Mutations in an antibody Fv designed against RsfS

The target was RsfS, a bacterial ribosomal silencing factor. The binding site combined a helical stretch rich in aromatic residues, a strand surface bearing hydrophobic and acidic side chains, and the neighbouring loops. All structures and outcomes described here were computed, and none was measured.

Target sequence: MTEKLKLIKELLENKKGEDIVVLDVSEFTNIADYFVIATANSSVHAKALADYLTQELKKHGIEPDHIEGLENAHWILIDYLDTIVHIFQKEWREYYDLEWLYGGARRVEV

Starting design: VH: QVQLVQSGAEVKKPGASVKVSCKAFGYISRMAYIHWVRQAPGQGLEWVGWILLFDSPLNYAQKFQGRVTMTRDTSISTAYMELSRLRSDDTAVYYCAREILDQGALGIWGQGTMVTVSS VL: DIQMTQSPSSVSASVGDRVTIACRASESVRVFLNWYQQRPGKAPQLLIYAADLLESGVPSRFSGSGSGTDFTLTINSLQPEDFATYYCQQSFGLPFTFGGGTKLEIK

A model of the two together, with the target as the first chain:
Amino acid sequence: MTEKLKLIKELLENKKGEDIVVLDVSEFTNIADYFVIATANSSVHAKALADYLTQELKKHGIEPDHIEGLENAHWILIDYLDTIVHIFQKEWREYYDLEWLYGGARRVEV
Amino acid sequence: QVQLVQSGAEVKKPGASVKVSCKAFGYISRMAYIHWVRQAPGQGLEWVGWILLFDSPLNYAQKFQGRVTMTRDTSISTAYMELSRLRSDDTAVYYCAREILDQGALGIWGQGTMVTVSS
Amino acid sequence: DIQMTQSPSSVSASVGDRVTIACRASESVRVFLNWYQQRPGKAPQLLIYAADLLESGVPSRFSGSGSGTDFTLTINSLQPEDFATYYCQQSFGLPFTFGGGTKLEIK
Repeated sequence: MTEKLKLIKELLENKKGEDIVVLDVSEFTNIADYFVIATANSSVHAKALADYLTQELKKHGIEPDHIEGLENAHWILIDYLDTIVHIFQKEWREYYDLEWLYGGARRVEV
Repeated sequence: QVQLVQSGAEVKKPGASVKVSCKAFGYISRMAYIHWVRQAPGQGLEWVGWILLFDSPLNYAQKFQGRVTMTRDTSISTAYMELSRLRSDDTAVYYCAREILDQGALGIWGQGTMVTVSS
Repeated sequence: DIQMTQSPSSVSASVGDRVTIACRASESVRVFLNWYQQRPGKAPQLLIYAADLLESGVPSRFSGSGSGTDFTLTINSLQPEDFATYYCQQSFGLPFTFGGGTKLEIK
């Protein structure tokens, strides 16, 4: 669990993902235990983050159940079952504001 | 892809309630925002609110606050919209629609459910 | 609430024509503007999102433009299947609001 979250955060940092937040949502929803939320500065950057993350995690035997939003890359959702990775461009991160929507969720330091 | 299938048409009297269902078939995202939109005969489209299909968060248009209740049953991938204290001007086709994860853009629509309120 | 005003309310056109439909918001919605096509008796279908991005499977003869308060849907080289009602919708603020629609009829 913590090793997977740490790896995800490090991979996103390696490719300049911004404002990376890990939320423990396990007490607020049954759709996942964790959200990992990061900001990209463009569609190209968001796609690059998603590609890099998924390729590197595949080397560790971790593959996503589903990926959504790749075409325009305003909000890319990568479903790793117990963990959902959200890569947003800034304006869309502010619009959906998952951090506020799940505002009681504990932020996780990894 | 996802398909949304809604319950059948309803005829109601003023003061009654109606509950419309919207069942998702095929893969649907864990972050599936399901919106409800209605259209009175010969009129335009009016947003009612949204609910997450697999989670608790929701939002209602202020106009419907106090009369609308949105629920879901995650075991059968179904969202519900209930409208109470019906009046004749609630006569409309009620659609459910799923967001495409982009700024409230509604990419997948149910077929619509006609609700007729008449005395 | 953010009011959306479409013009014209209806337009008559021939196959092959270029048609332009305008949508104006009562306050800035930035690029949070979507366009839908609705054929008689059918649910709406998404055409354009984020003001100018084409939904998958939508023909390239459809295009959108604008930001802020003034938006345009353009249909180049009108086809018989394009005769429908078109709606704009802002998703910048709650409640989401739609324009009054533009009915496109065959001349």

Numbering was sequential along each chain and followed no antibody scheme. Binder residues are marked VH or VL. Each round tested a variant of the incumbent, the best design up to that point, and a tie left the incumbent in place.

Round 1 put valine in place of VL Arg30, a CDR-L1 residue that formed a salt bridge with target Glu91. The variant tied with the incumbent on predicted affinity. Valine made no lasting contact with the target, which suggested that the salt bridge contributed little.

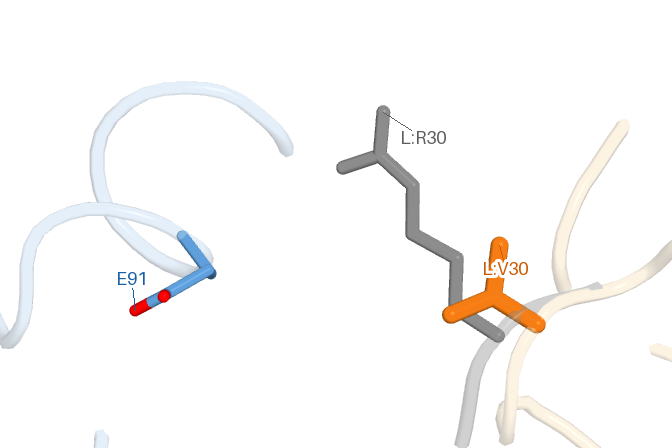
Valine in place of VL Arg30 near target Glu91, with the old side chain gray, the new one orange and the target blue. Each close-up shows one of several predicted models, with close polar atoms joined by dashes; a bond that most other predictions lack is treated as absent in the text.

Round 2 evaluated asparagine in place of VH Tyr27, which rested against target His66 from CDR-H1. This binder was predicted to bind about as strongly as the incumbent. Asparagine hydrogen-bonded to His66 while VH Ser29 lost its bond to target Glu68, probably a roughly even exchange.

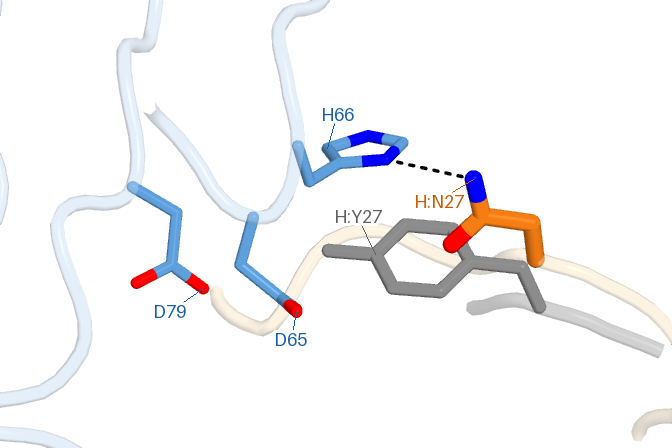
Asparagine in place of VH Tyr27, with target Asp65, His66 and Asp79.

Round 3 introduced isoleucine in place of VH Met31, which packed from CDR-H1 against target Trp75, Leu77, His86 and Leu98. The mutation was computed to stabilize binding and was carried forward. Isoleucine touched target Ile31, Trp75 and Leu77, and VH Leu101 gained a backbone hydrogen bond to target Tyr96, although some packing elsewhere was lost. The shorter, branched side chain may have let the loops settle differently in this design.

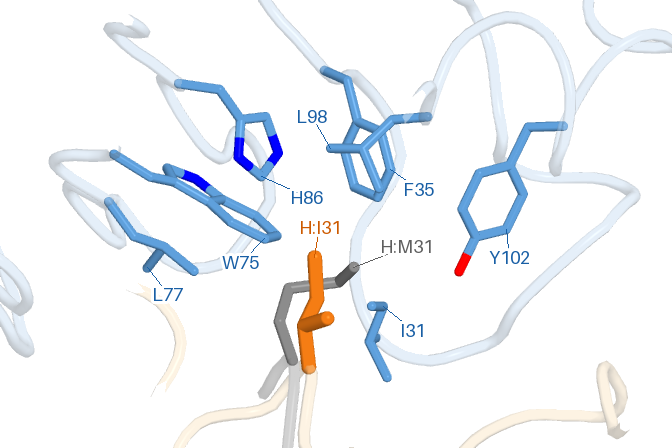
Isoleucine in place of VH Met31, with target residues including Ile31, Trp75, Leu77, His86 and Leu98.

Round 4 combined isoleucine in place of VL Ala50 with phenylalanine in place of VL Ser91. The CDR-L2 alanine lay against target Trp92, and the CDR-L3 serine hydrogen-bonded to target Tyr95. The pair was expected to leave the binder far less able to bind. The complex could not be modelled reliably, so no contacts explained the result. Crowding was plausible, but neither mutation could be blamed individually.

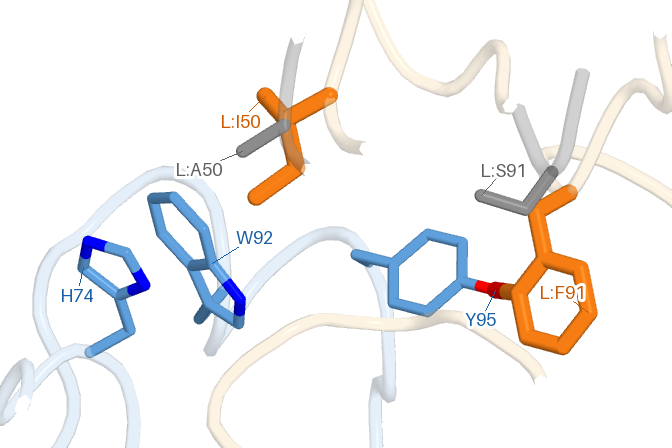
Isoleucine in place of VL Ala50 and phenylalanine in place of VL Ser91, with target His74, Trp92 and Tyr95.

Round 5 tried lysine in place of VL Arg30, the salt-bridge partner of target Glu91. According to the model, this probably did not alter affinity. Lysine kept the charge but only grazed Glu91, again suggesting that close pairing was dispensable.

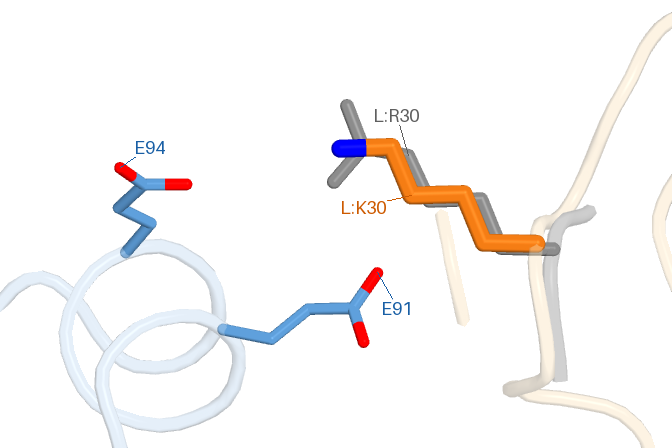
Lysine in place of VL Arg30, with target Glu91 and Glu94.

Round 6 put leucine in place of VH Glu99, a CDR-H3 residue that packed against target Tyr96 and hydrogen-bonded to it. The variant won on predicted affinity by a wide margin and became the incumbent. Leucine kept the packing without the hydrogen bond. Stripping water from a carboxylate here had probably cost more than the bond repaid, a penalty that a compact nonpolar side chain would avoid.

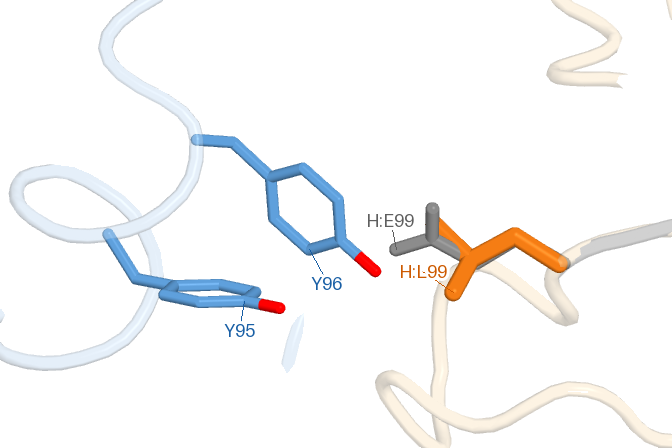
Leucine in place of VH Glu99, with target Tyr95 and Tyr96.

Round 7 evaluated tryptophan in place of VL Phe32, which sat against target Glu91, Trp92 and Tyr95 from CDR-L1. This binder was predicted to bind much more weakly than the incumbent. Tryptophan touched the same residues, VH Gly104 gained a backbone hydrogen bond to target Tyr96, and VL Arg30 lost its salt bridge. Because that bridge had appeared dispensable, the contacts did not explain the drop. The larger ring may have fitted poorly.

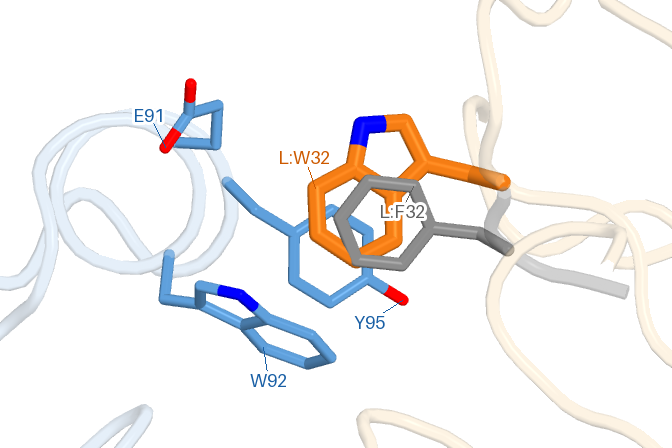
Tryptophan in place of VL Phe32, with target Glu91, Trp92 and Tyr95.

Round 8 introduced tyrosine in place of VH Leu99, which leaned on target Tyr96. The mutation was computed to be strongly destabilizing for binding. Tyrosine kept that packing and hydrogen-bonded to target Tyr95 and Tyr96, but contacts shifted elsewhere. Despite some gains, VH Ile31 parted from target Trp75, and VH Asp55 lost its bond to target Tyr102. As with glutamate, a polar group seemed to suit this position poorly, and the added bulk may have displaced the binder.

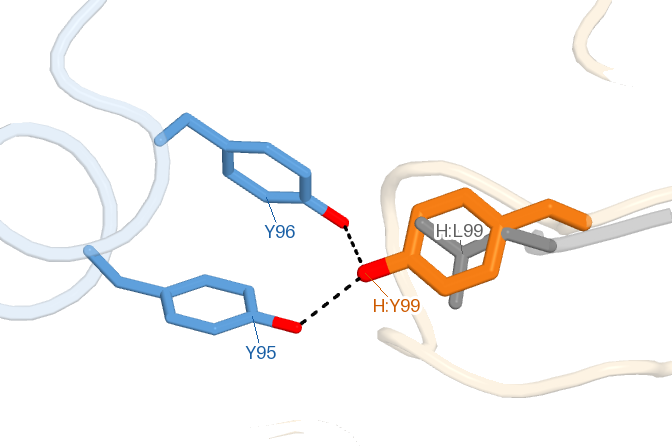
Tyrosine in place of VH Leu99, with target Tyr95 and Tyr96.

Round 9 paired methionine in place of VH Ile31, which touched target Trp75 and Leu77, with serine in place of VL Arg30, which bridged to target Glu91. The binder was expected to remain about as able to bind. Methionine kept the same packing partners, serine hydrogen-bonded to Glu91, and VH Arg98 lost its salt bridge with target Glu68. The earlier advantage of isoleucine was not evident in this combination.

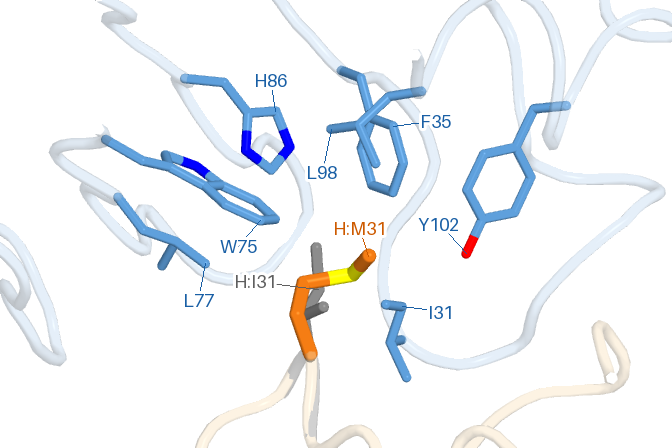
Methionine in place of VH Ile31, with target residues including Trp75 and Leu77.

Round 10 tested serine in place of VL Arg30 alone, removing the arginine that lay against target Glu91. The model indicated that affinity was probably unchanged. Serine again hydrogen-bonded to Glu91. Its neutrality implied that methionine and isoleucine at VH position 31 were nearly equivalent in this background.

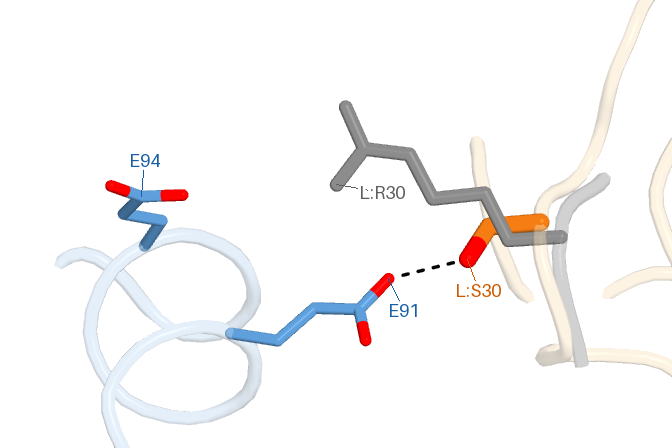
Serine in place of VL Arg30, with target Glu91 and Glu94.

Round 11 combined glutamate in place of VH Arg30 with tryptophan in place of VL Phe32. The CDR-H1 arginine formed a salt bridge with target Asp79 and hydrogen-bonded to the backbone of target Ile31, while the phenylalanine touched target Glu91, Trp92 and Tyr95. The variant lost heavily on predicted affinity. Tryptophan kept those partners, whereas glutamate retained only packing against target Ile31 and brought a negative charge close to Asp79. Repulsion was plausible, but tryptophan alone had caused a large loss, so the cost of glutamate remained unknown.

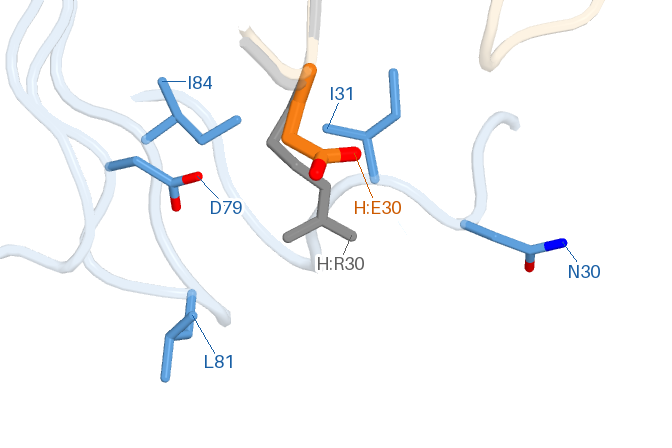
Glutamate in place of VH Arg30, with target residues including Ile31, Asp79 and Leu81.

Round 12 evaluated aspartate in place of VH Leu52, a CDR-H2 residue that brushed target Leu101 and Tyr102. This binder was predicted to bind far more weakly than the incumbent. Aspartate found no stable partner, VH Asp55 lost its hold on target Thr29, and VH Ile31 left target Trp75. A charge beside hydrophobic target residues, in a loop that already held an acid, probably unsettled this region.

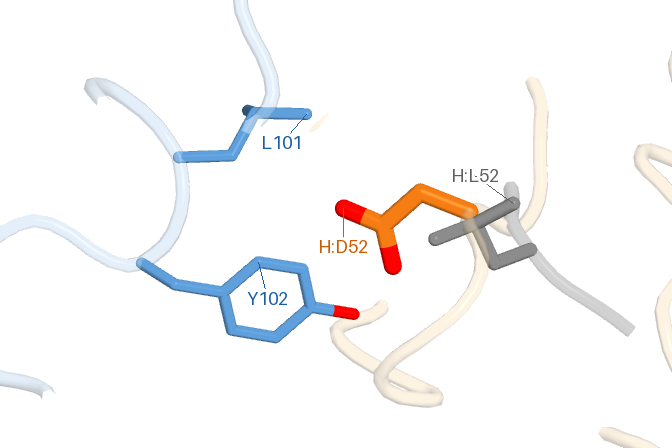
Aspartate in place of VH Leu52, with target Leu101 and Tyr102.

Round 13 introduced arginine in place of both VH Gln103 and VL Pro95. The CDR-H3 glutamine lightly touched target Trp92, and the CDR-L3 proline had no persistent target contact. The pair was computed to stabilize binding, and both were carried forward. VH Arg103 formed a salt bridge with target Glu71, while VL Arg95 found no steady partner. VL Ala50 and VL Leu94 also gained packing against target Trp92 and Tyr96, respectively. The new bridge was a plausible cause, but so was a change in CDR-L3 shape, and neither mutation was tested alone.

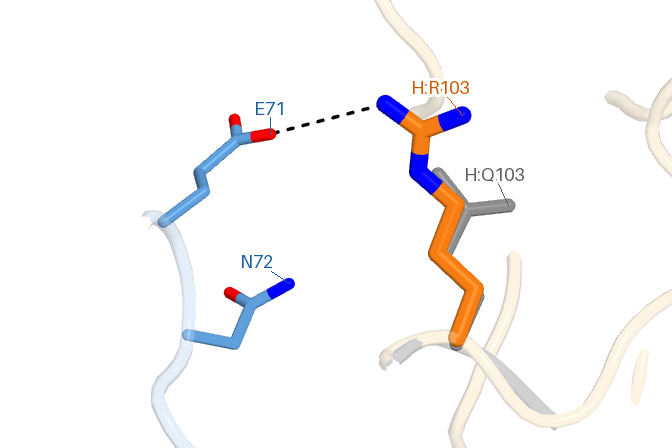
Arginine in place of VH Gln103, with target Glu71 and Asn72.

Round 14 put valine in place of VH Gly104, which skimmed target Trp92 and Tyr96 from CDR-H3. The mutation was expected to leave the binder much less able to bind. Valine packed against target Trp92, Tyr95 and Tyr96, but VL Ala50 lost contact with Trp92, and VL Arg30 lost interactions with target Glu91 and Glu94. The added side chain may have wedged VL away or strained a backbone shape that required glycine.

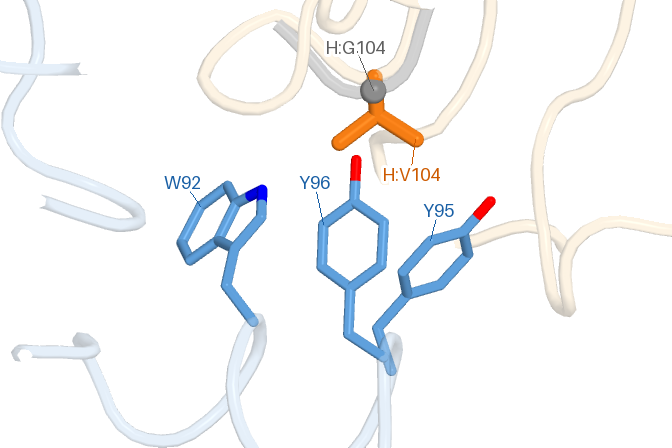
Valine in place of VH Gly104, with target Trp92, Tyr95 and Tyr96.

Round 15 tried methionine in place of VL Gly93, a CDR-L3 residue in marginal contact with target Tyr95. According to the model, affinity probably stayed about the same. Methionine also made only glancing contact, so its side chain likely pointed away from the interface.

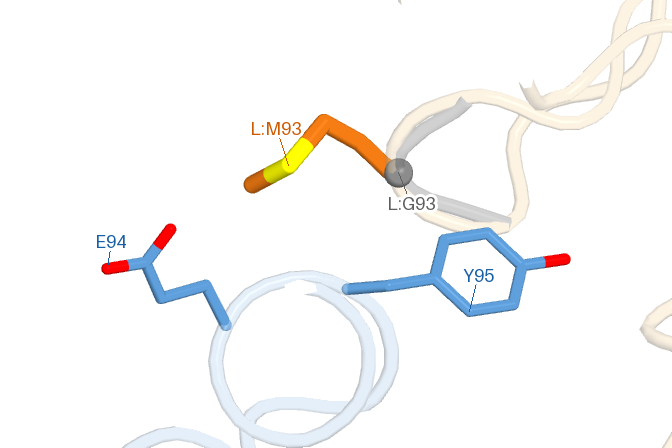
Methionine in place of VL Gly93, with target Glu94 and Tyr95.

Round 16 put isoleucine in place of VH Leu52, which lay just within reach of target Leu101 and Tyr102. The variant tied with the incumbent on predicted affinity. Isoleucine kept the same light contacts. Together with the aspartate result, this suggested that nonpolar character mattered more here than exact shape.

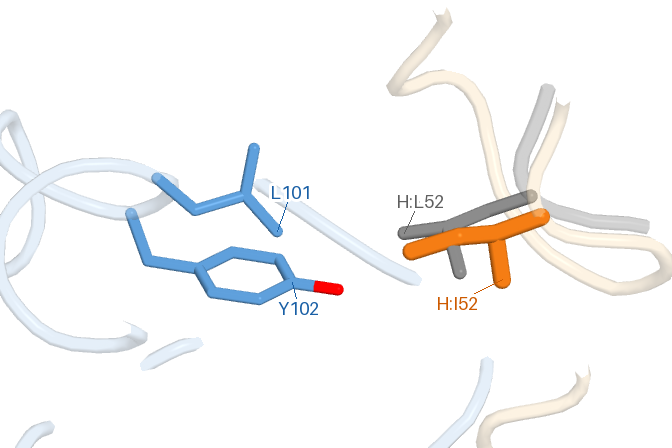
Isoleucine in place of VH Leu52, with target Leu101 and Tyr102.

Round 17 evaluated serine in place of VL Arg30, by then bridged to target Glu91 and Glu94, together with leucine in place of VL Phe92, which grazed target Tyr95 from CDR-L3. This binder was predicted to bind about as strongly as the incumbent. Both new residues packed against Tyr95, and serine hydrogen-bonded to Glu91. However, VH Leu99 and VH Leu101 lost contacts with target Tyr96, as did VH Ile31 with target Trp75, so gains and losses may have cancelled.

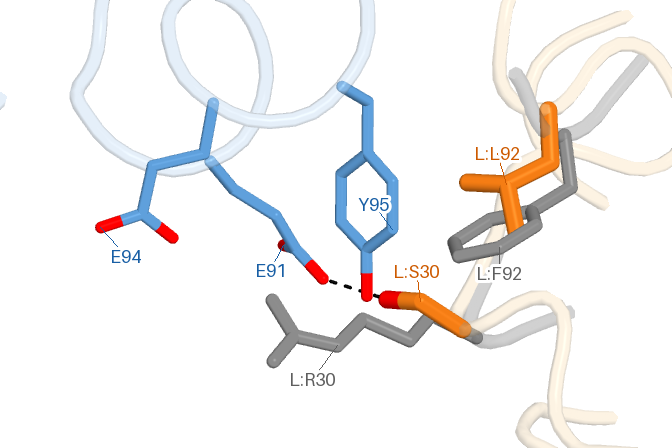
Serine in place of VL Arg30 and leucine in place of VL Phe92, with target Glu91, Glu94 and Tyr95.

The best design overall came from round 13 and carried the new residues VH Ile31, VH Leu99, VH Arg103 and VL Arg95. It was predicted to bind far better than the starting design, and its interface was modelled with confidence.

Final design: VH: QVQLVQSGAEVKKPGASVKVSCKAFGYISRIAYIHWVRQAPGQGLEWVGWILLFDSPLNYAQKFQGRVTMTRDTSISTAYMELSRLRSDDTAVYYCARLILDRGALGIWGQGTMVTVSS VL: DIQMTQSPSSVSASVGDRVTIACRASESVRVFLNWYQQRPGKAPQLLIYAADLLESGVPSRFSGSGSGTDFTLTINSLQPEDFATYYCQQSFGLRFTFGGGTKLEIK

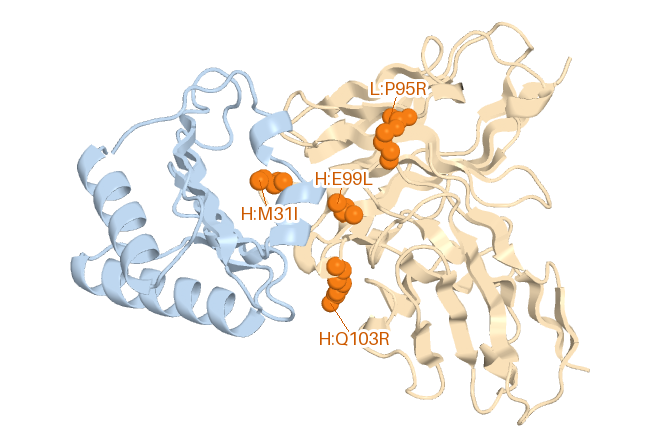
The final complex, with the target pale blue, the binder pale orange and the side chains that differ from the start as orange spheres.

Taken together, the predictions favored medium-sized nonpolar side chains against the hydrophobic surfaces of RsfS. The clearest case was leucine at VH 99 against target Tyr96. Leucine or isoleucine suited VH 52 near target Leu101 and Tyr102, and isoleucine suited VH 31 against target Trp75 and Leu77, although its edge over methionine seemed to depend on the background. Arginines at VH 30 and VH 103 complemented target Asp79 and Glu71, but neither contribution was isolated, and the latter arrived with VL Arg95. The untested VH Asp55 and VH Asp102 supplied hydrogen bonds to the target loops.

Beside the target's aromatic helix, the predictions favored keeping phenylalanine at VL 32 and glycine at VH 104, and disfavored enlarging VL Ala50 and VL Ser91 together. They also disfavored aspartate at VH 52 and glutamate or tyrosine at VH 99, even though both of the latter formed hydrogen bonds. VH 27, VL 30 and VL 93 tolerated the replacements tried, with no clear change in predicted affinity.